User: What surface does this 79-residue minibinder cover on its target, a Cu-Zn superoxide dismutase from Alphaproteobacteria?

Target: MRITSTAILALCLSTMAAPALSQDEGGAMASATAALKGADGADHGSVMLKQTPNGVLLTLDLKDVPAGVHGFHIHETGKCAPDFKAAGGHFAEGKDHGFLAEGGPHPGDMPNIHVDDSGALKQEVLNTRISLNEGEDGYLMDEDGSAILIHSGADDYQSQPSGDAGDRIACGVIETN

Starting binder: MKVKIFKFLPDGSTEELESANEVRPGEPYLVEADGKKYIAVARSSEPNILEAWSADPSDDELAALIIIKDGKAELKKLN

This is the structural model for those sequences.
């Protein structure tokens, strides 16, 4: 009669119910996705966000973006409708805009993207000032949420409050996976 | 100054709020004041203040603050 072996298996099952909620350190890191749309509903691809020990890694897979240099930012409200201004301002946490500003950058500030005549871009960006983990500085997913925006023009990295980057041409709400 | 605040309905149309106390953080609103229109949002950290951008698509500067006090809204232009 192997009663002791069954009792050990039952204990393992009880730990599965409790510790599975915490996700062991060997488990999946937090991730999110933003599906970028134009104001007319046109698909402009997506951005994947993955939590790392050293910041959030963004993986851009963009299409049908006008050729040129574009500001590329996280905004502090997770709304793209009915107007991209529903996303509010940059994800700022009390900082000034831009890598060239002494009081900057915003946690949501990132380098410009450069799109060629194909309108496509595959690129990675590490942002060390944001987090997908609740309770950490730069947490993106509070009750207001956050969104990714592409601007019509280049961010100059210092003009307040937005780098003089122009209109909002694509927007995607950041959604946890 | 007369400040009118409208919520967006799911179909994209608007409905004027009966009171500025109905504003919720993290939601967009259409605001009309002095013949101008704004898209405005309040943050949960300061829900009595809406940041307002001109509704003109060619203008992406923060144009005004809308301050809610005692169910009334006042607009403060920033530029």
């Amino acid at each position: 009669m192997r009663i002791t072996s069954t009792a050990i298996l039952a204990l393992c099952l009880s730990t599965m119910a409790a510790p599975a909620l915490s996700q062991d350190e060997g488990g999946a890191m937090a991730s999110a996705t933003a599906a970028l749309k134009g104001a007319d509903g046109a698909d402009h691809g997506s951005v994947m966000l993955k939590q790392t020990p050293n910041g959030v890694l963004l993986t851009l897979d963009l299409k049908d973006v006008p050729a040129g240099v574009h500001g590329f930012h996280i905004h502090e409200t997770g709304k793209c409708a009915p107007d991209f201004k529903a996303a509010g301002g940059h994800f700022a946490e009390g900082k000034d805009h831009g890598f060239l500003a002494e009081g900057g950058p915003h946690p949501g500030d990132m380098p410009n993207i450069h799109v060629d005549d194909s309108g496509a871009l595959k690129q990675e960006v590490l942002n060390t000032r944001i987090s997908l983990n609740e309770g950490e500085d730069g947490y993106l997913m509070d009750e207001d949420g956050s969104a990714i925006l592409i601007h019509s023009g280049a961010d100059d990295y210092q003009s307040q409050p937005s780098g003089d980057a122009g209109d909002r041409i694509a927007c995607g709400v950041i959604e946890t996976n | 100054m007369k400040v009118k605040i409208f919520k967006f309905l799911p179909d994209g149309s608007t409905e004027e709020l009966e009171s500025a106390n109905e504003v919720r953080p993290g939601e967009p609103y259409l605001v009309e004041a002095d013949g101008k229109k704004y898209i405005a949002v309040a943050r949960s950290s300061e829900p009595n203040i809406l940041e307002a951008w001109s509704a003109d698509p060619s203008d992406d500067e923060l144009a005004a603050l809308i301050i809610i006090k005692d169910g009334k809204a006042e607009l403060k232009k920033l530029n």

Model: Mostly loops: the target's acidic Glu76 and Asp142 to Asp144, a stretch from Lys79 through the helical Lys85 and Ala86 to Gly89, and Arg168. All structures and binding effects here are inferred by computation, not observed. Each step changes the template, the best design so far.

User: Is the Trp53Phe+Asp59Tyr variant a weaker or stronger partner?

Model: Much weaker, predictions suggest. In the template, Trp53 lies against target Lys85, Gly88 and Gly89, and Asp59 has a backbone hydrogen bond to that lysine. The variant cannot be placed reliably, and neither change can be blamed alone.

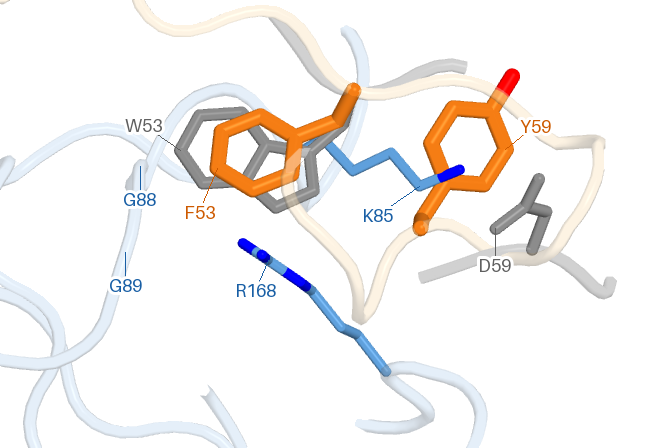
Trp53Phe+Asp59Tyr overlaid on the template's pose near target Lys85, Gly88, Gly89 and Arg168, with old side chains gray, new ones orange and target residues blue. The close-ups each come from a single predicted structure, whose polar contacts are dashed; some don't hold up in repeat predictions, and the text doesn't count them.

User: Would you expect Glu46Gln to help engagement?

Model: Yes, it is expected to help, and it joins the template. Neither side chain at this loop position steadily touches the target, so contacts don't explain the gain. Shedding negative charge may suit an acidic partner.

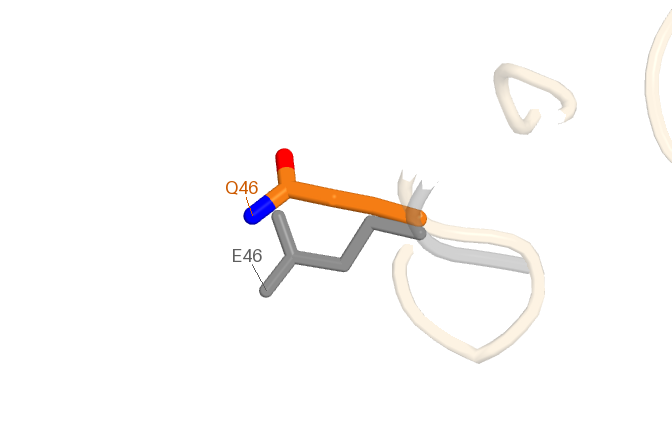
Glu46Gln, with no target residue near enough to draw.

User: Is Glu51Lys+Ala55Asp a stronger binder?

Model: Yes, predicted stronger, and both changes are kept. On binder strand 5, Glu51 sits near the like charge of target Glu76, whereas Lys51 forms a salt bridge with it. Binder residue 55 only grazes target Lys85 either way. Turning repulsion into attraction is a plausible cause, though not isolated here.

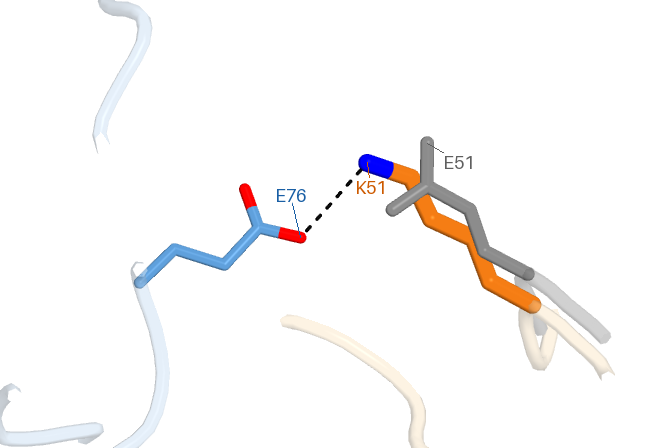
Glu51Lys beside target Glu76.

User: Predict the consequence of Arg43Tyr+Trp53Glu.

Model: Probably far weaker engagement, with no dependable pose. Tyrosine cannot reproduce the salt bridge from the binder's loop Arg43 to target Glu76, and glutamate lacks the broad ring that covers the target's glycines. Either loss could matter.

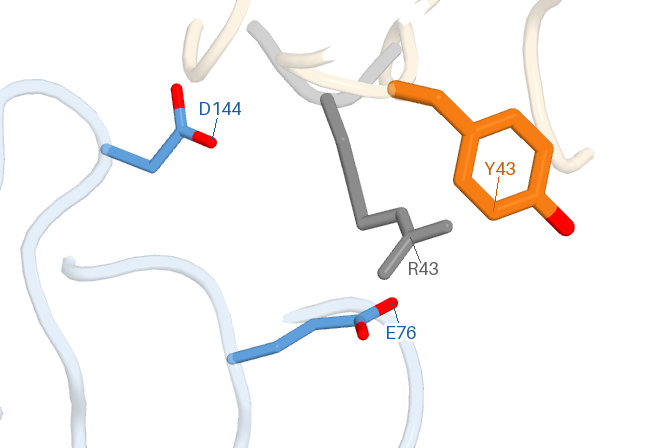
Arg43Tyr overlaid on the template's pose near target Glu76 and Asp144.

User: How's binding affected by Pro28Leu?

Model: Very negatively in the prediction, which settles on no clear placement. The binder's loop proline nestles against target Pro82 and Ala86. Its compact, rigid ring may provide a fit that leucine cannot.

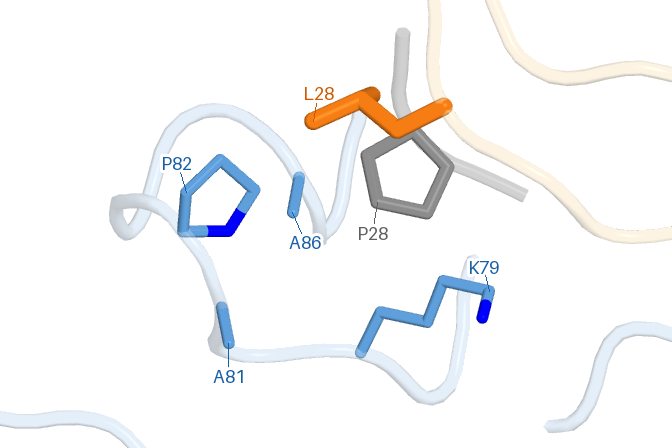
Pro28Leu with target Lys79, Ala81, Pro82 and Ala86.

User: Up, down, or flat: binding after Gly26Asp+Asp55Glu+Asp60Gly?

Model: Sharply down, as modelled. In the template's loops, Gly26 has a backbone hydrogen bond to target Lys79, Asp55 grazes target Lys85, and Asp60 pairs with target Arg168. Glycine cannot keep that salt bridge, but without a trustworthy pose the cause stays open.

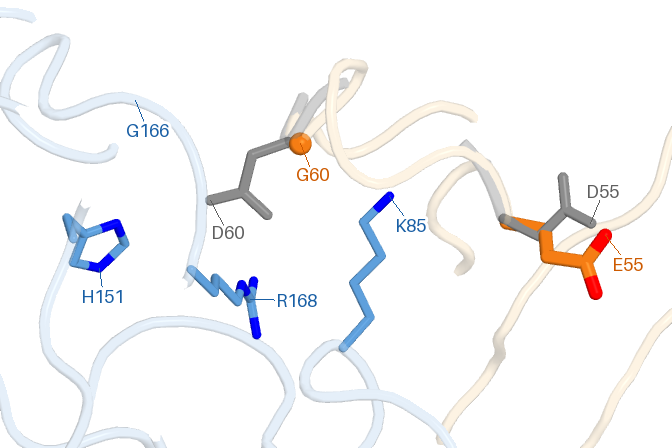
Asp55Glu+Asp60Gly overlaid on the template's pose near target Lys85, His151, Gly166 and Arg168.

User: Is Ile39Gly+Ser58Lys+Asp59Tyr a weaker or stronger partner?

Model: Far weaker, by prediction. Ile39 on binder strand 4 rests against target Asp83 and Lys85, while glycine hardly reaches the lysine. Binder residue 58 stops brushing target Asp167, and binder residues 56 and 59 lose their backbone hydrogen bonds to target Lys85, suggesting a loosened grip around it.

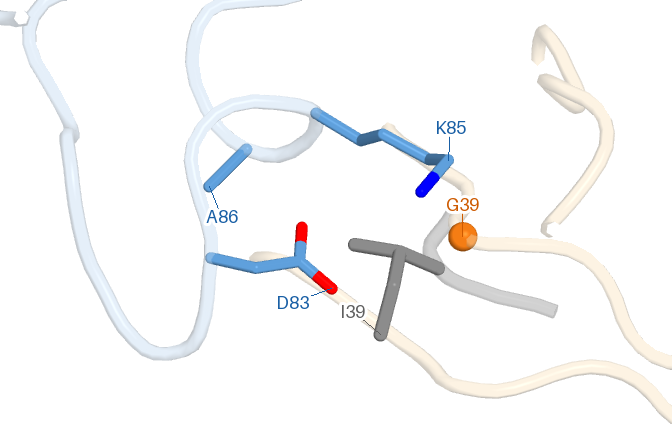
Ile39Gly with target Asp83, Lys85 and Ala86.

User: Would you expect Arg43Trp+Pro57Arg+Asp59Tyr to help?

Model: No, it is expected to hinder engagement severely, and no reliable pose emerges. Tryptophan removes the charge that pairs with target Glu76. The other changes add bulk to a binder loop beside target Lys85, where arginine might also be repelled.

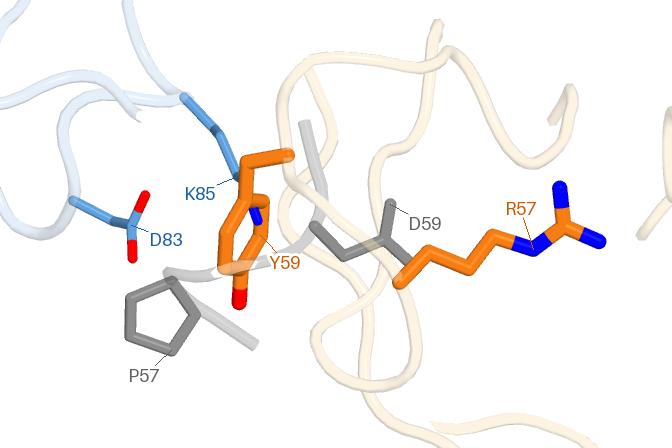
Pro57Arg+Asp59Tyr overlaid on the template's pose near target Asp83 and Lys85.

User: Predict the consequence of Pro28Ala+Asp59Gly+Asp60Gly.

Model: Probably much weaker engagement. The binder shifts, its Ala28 meeting target Lys85 and Ala86 rather than Pro82 and Ala86. Its residue 59 moves its backbone hydrogen bond from target Lys85 to Arg168, and its residues 60 and 43 lose their salt bridges to target Arg168 and Glu76. Adjacent glycines may leave the loop too flexible.

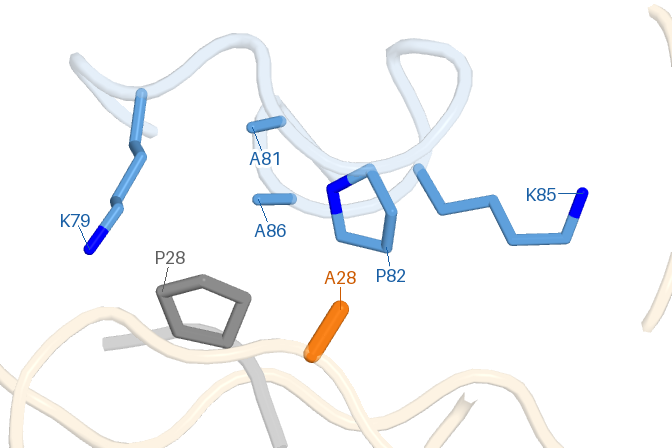
Pro28Ala with target Lys79, Ala81, Pro82, Lys85 and Ala86.

User: How's binding affected by Ser44Lys?

Model: Very negatively, as computed. The binder's loop serine hydrogen-bonds to target Glu143 and Asp144; lysine keeps only the packing and the backbone bond. Links from binder Gly26 to target Lys79 and binder Arg43 to target Glu76 also vanish. Close polar fit seems to matter more here than opposite charge.

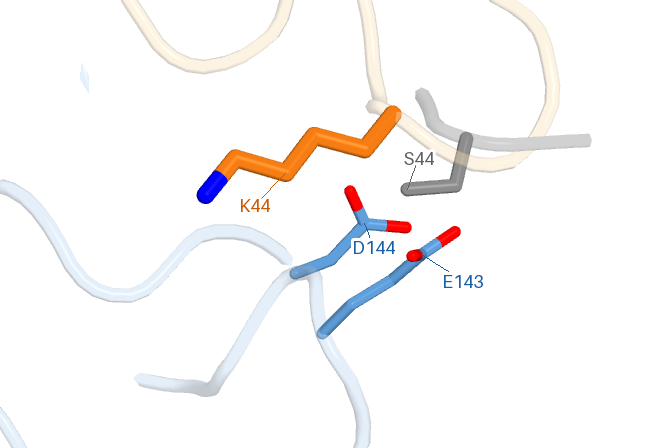
Ser44Lys with target Glu143 and Asp144.

User: Up, down, or flat after Ser54Phe+Asp56Glu?

Model: Predicted binding is down. Both positions, on strand 5 and the following loop, retain backbone hydrogen bonds to target Lys85. The cost may be indirect: binder Asp55 approaches the like-charged target Asp83, which loses contact with binder Ile39, and binder Gly26 loses its bond to target Lys79.

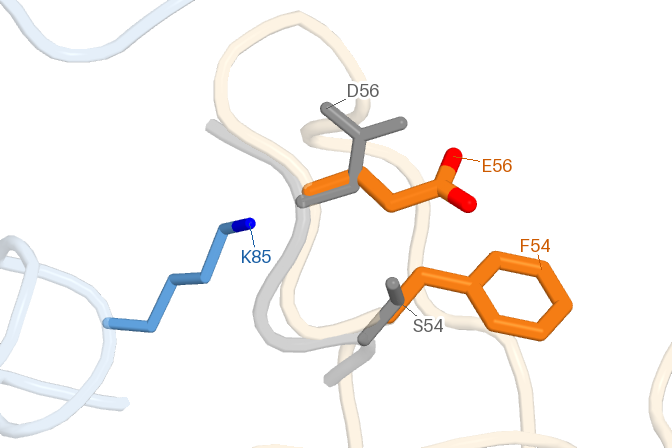
Ser54Phe+Asp56Glu around target Lys85.

User: Is Pro25Lys a weaker or stronger partner?

Model: Much weaker, the modelling suggests. The loop proline only skims target Asp144, while lysine gains a salt bridge to target Glu143. However, binder Ser44 loses its hydrogen bond to that glutamate, and binder Ile39 leaves target Asp83. The new pairing may disturb more useful contacts.

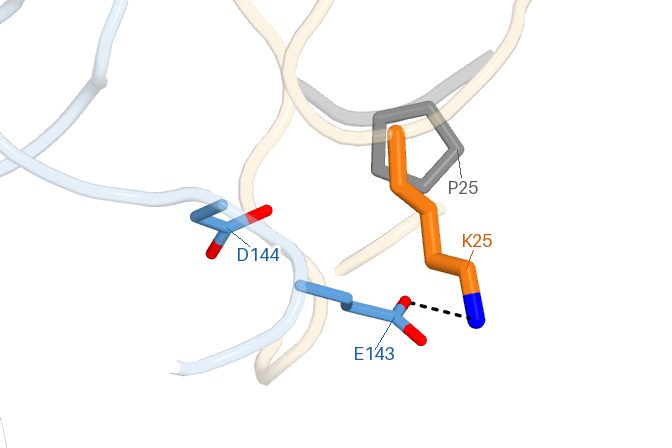
Pro25Lys with target Glu143 and Asp144.

User: Would you expect Leu75Phe to help?

Model: No, predicted engagement is about the same, so the template stands. Neither side chain on binder strand 7 makes lasting contact with the target.

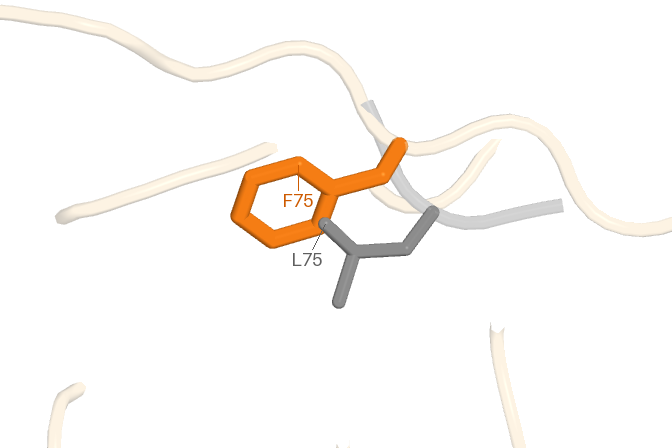
Leu75Phe, with no target residue near enough to draw.

User: Is Pro25Ala+Lys51Met a stronger binder?

Model: No, it is predicted to be weaker. Binder Ala25 skims target Asp144 as proline does, but neutral Met51 gives up the salt bridge to target Glu76. That supports a positive charge there, although losing the proline may contribute.

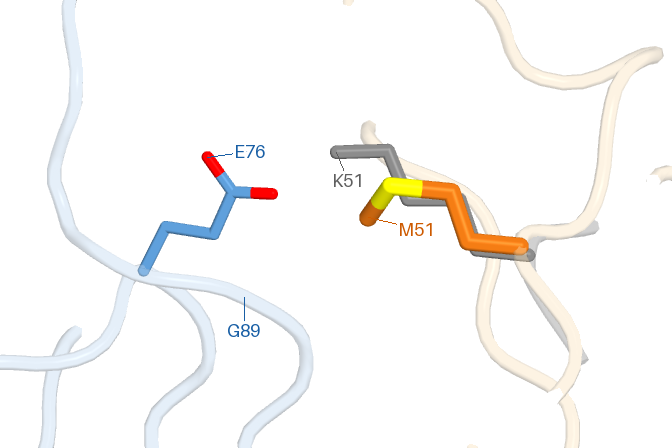
Lys51Met with target Glu76 and Gly89.

User: Predict the consequence of Ala42Ser+Leu50Ala+Leu75Phe.

Model: Probably stronger engagement, and all three enter the template. None steadily touches the target before or after, so contacts offer no explanation. Leu75Phe alone makes little difference, which points to the changes beside binder Arg43 and Lys51, or to the combination.

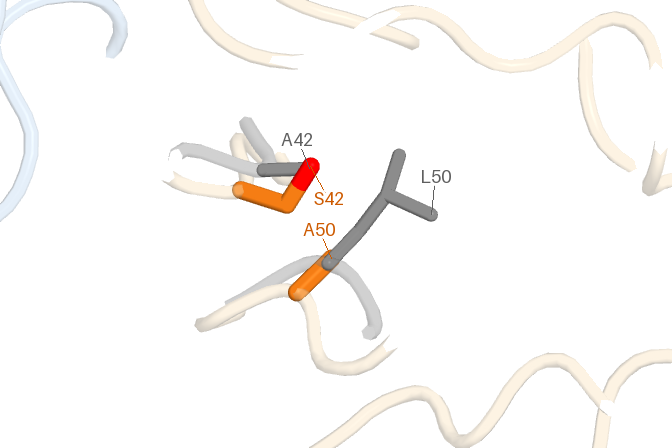
Ala42Ser+Leu50Ala, with no target residue near enough to draw.

User: How's binding affected by Val41Leu?

Model: Very negatively, in the prediction. On binder strand 4, valine rests on target Thr77. Leucine also reaches target Ala86 and Gly88, but binder Arg43 loses its salt bridge to target Glu76. The extra bulk may unseat that nearby pairing.

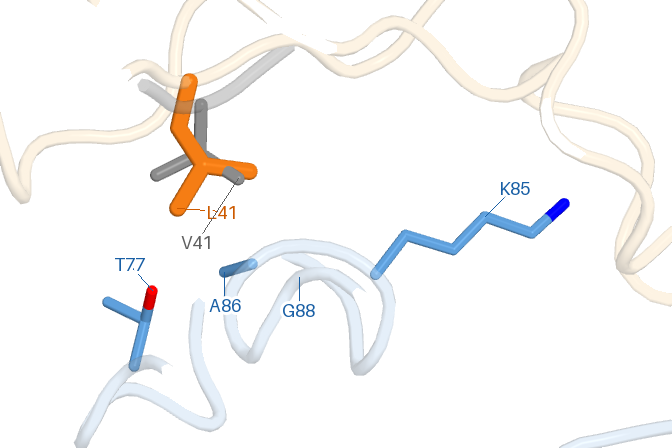
Val41Leu with target Thr77, Lys85, Ala86 and Gly88.

User: Up, down, or flat after Ile39Ser+Lys51Pro+Pro57Ala?

Model: Computed binding is far down. Binder Ser39 trades packing on target Asp83 for a hydrogen bond, while Pro51 loses the bridge to target Glu76 and may distort its strand. Binder Ala57 drops proline's light touch on target Lys85 and Asp167, and binder Asp56 and Asp59 lose their backbone bonds to that lysine. A new salt bridge to it from binder Asp55 apparently cannot compensate.

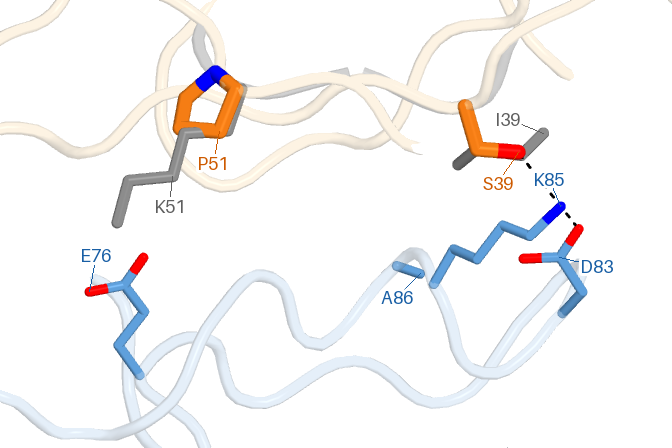
Ile39Ser+Lys51Pro with target Glu76, Asp83, Lys85 and Ala86.

User: Which design is best overall?

Model: The one carrying Ala42Ser+Glu46Gln+Leu50Ala+Glu51Lys+Ala55Asp+Leu75Phe, predicted to be far better than the start, with a confidently modelled interface.

Its sequence: MKVKIFKFLPDGSTEELESANEVRPGEPYLVEADGKKYIAVSRSSQPNIAKAWSDDPSDDELAALIIIKDGKAEFKKLN

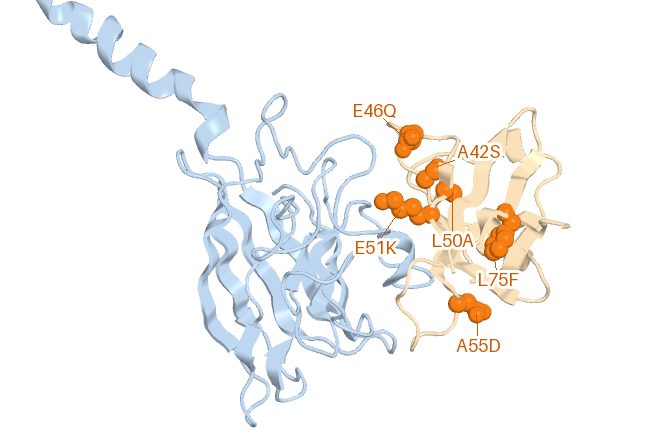
The final complex, target pale blue and binder pale orange, with side chains that differ from the start as orange spheres.

User: What does this target want from a binder?

Model: At the target's acidic patch, the predictions favor the binder's positive Arg43 and Lys51 and small, hydrogen-bonding Ser44. Across the middle, they favor closely fitted nonpolar binder side chains: rigid Pro28, branched Ile39 and Val41, and aromatic Trp53. The best design also keeps backbone bonds from residues 54, 56 and 59 to target Lys85, and acidic Glu27 and Asp60 opposite target Lys79 and Arg168.

Single changes argue against leucine at binder positions 28 and 41 and lysine at 25 and 44. Combined changes, less specifically, argue against replacing interface side chains with glycine or putting proline in strand 5. Overall, the predictions disfavor new contacts that displace established ones.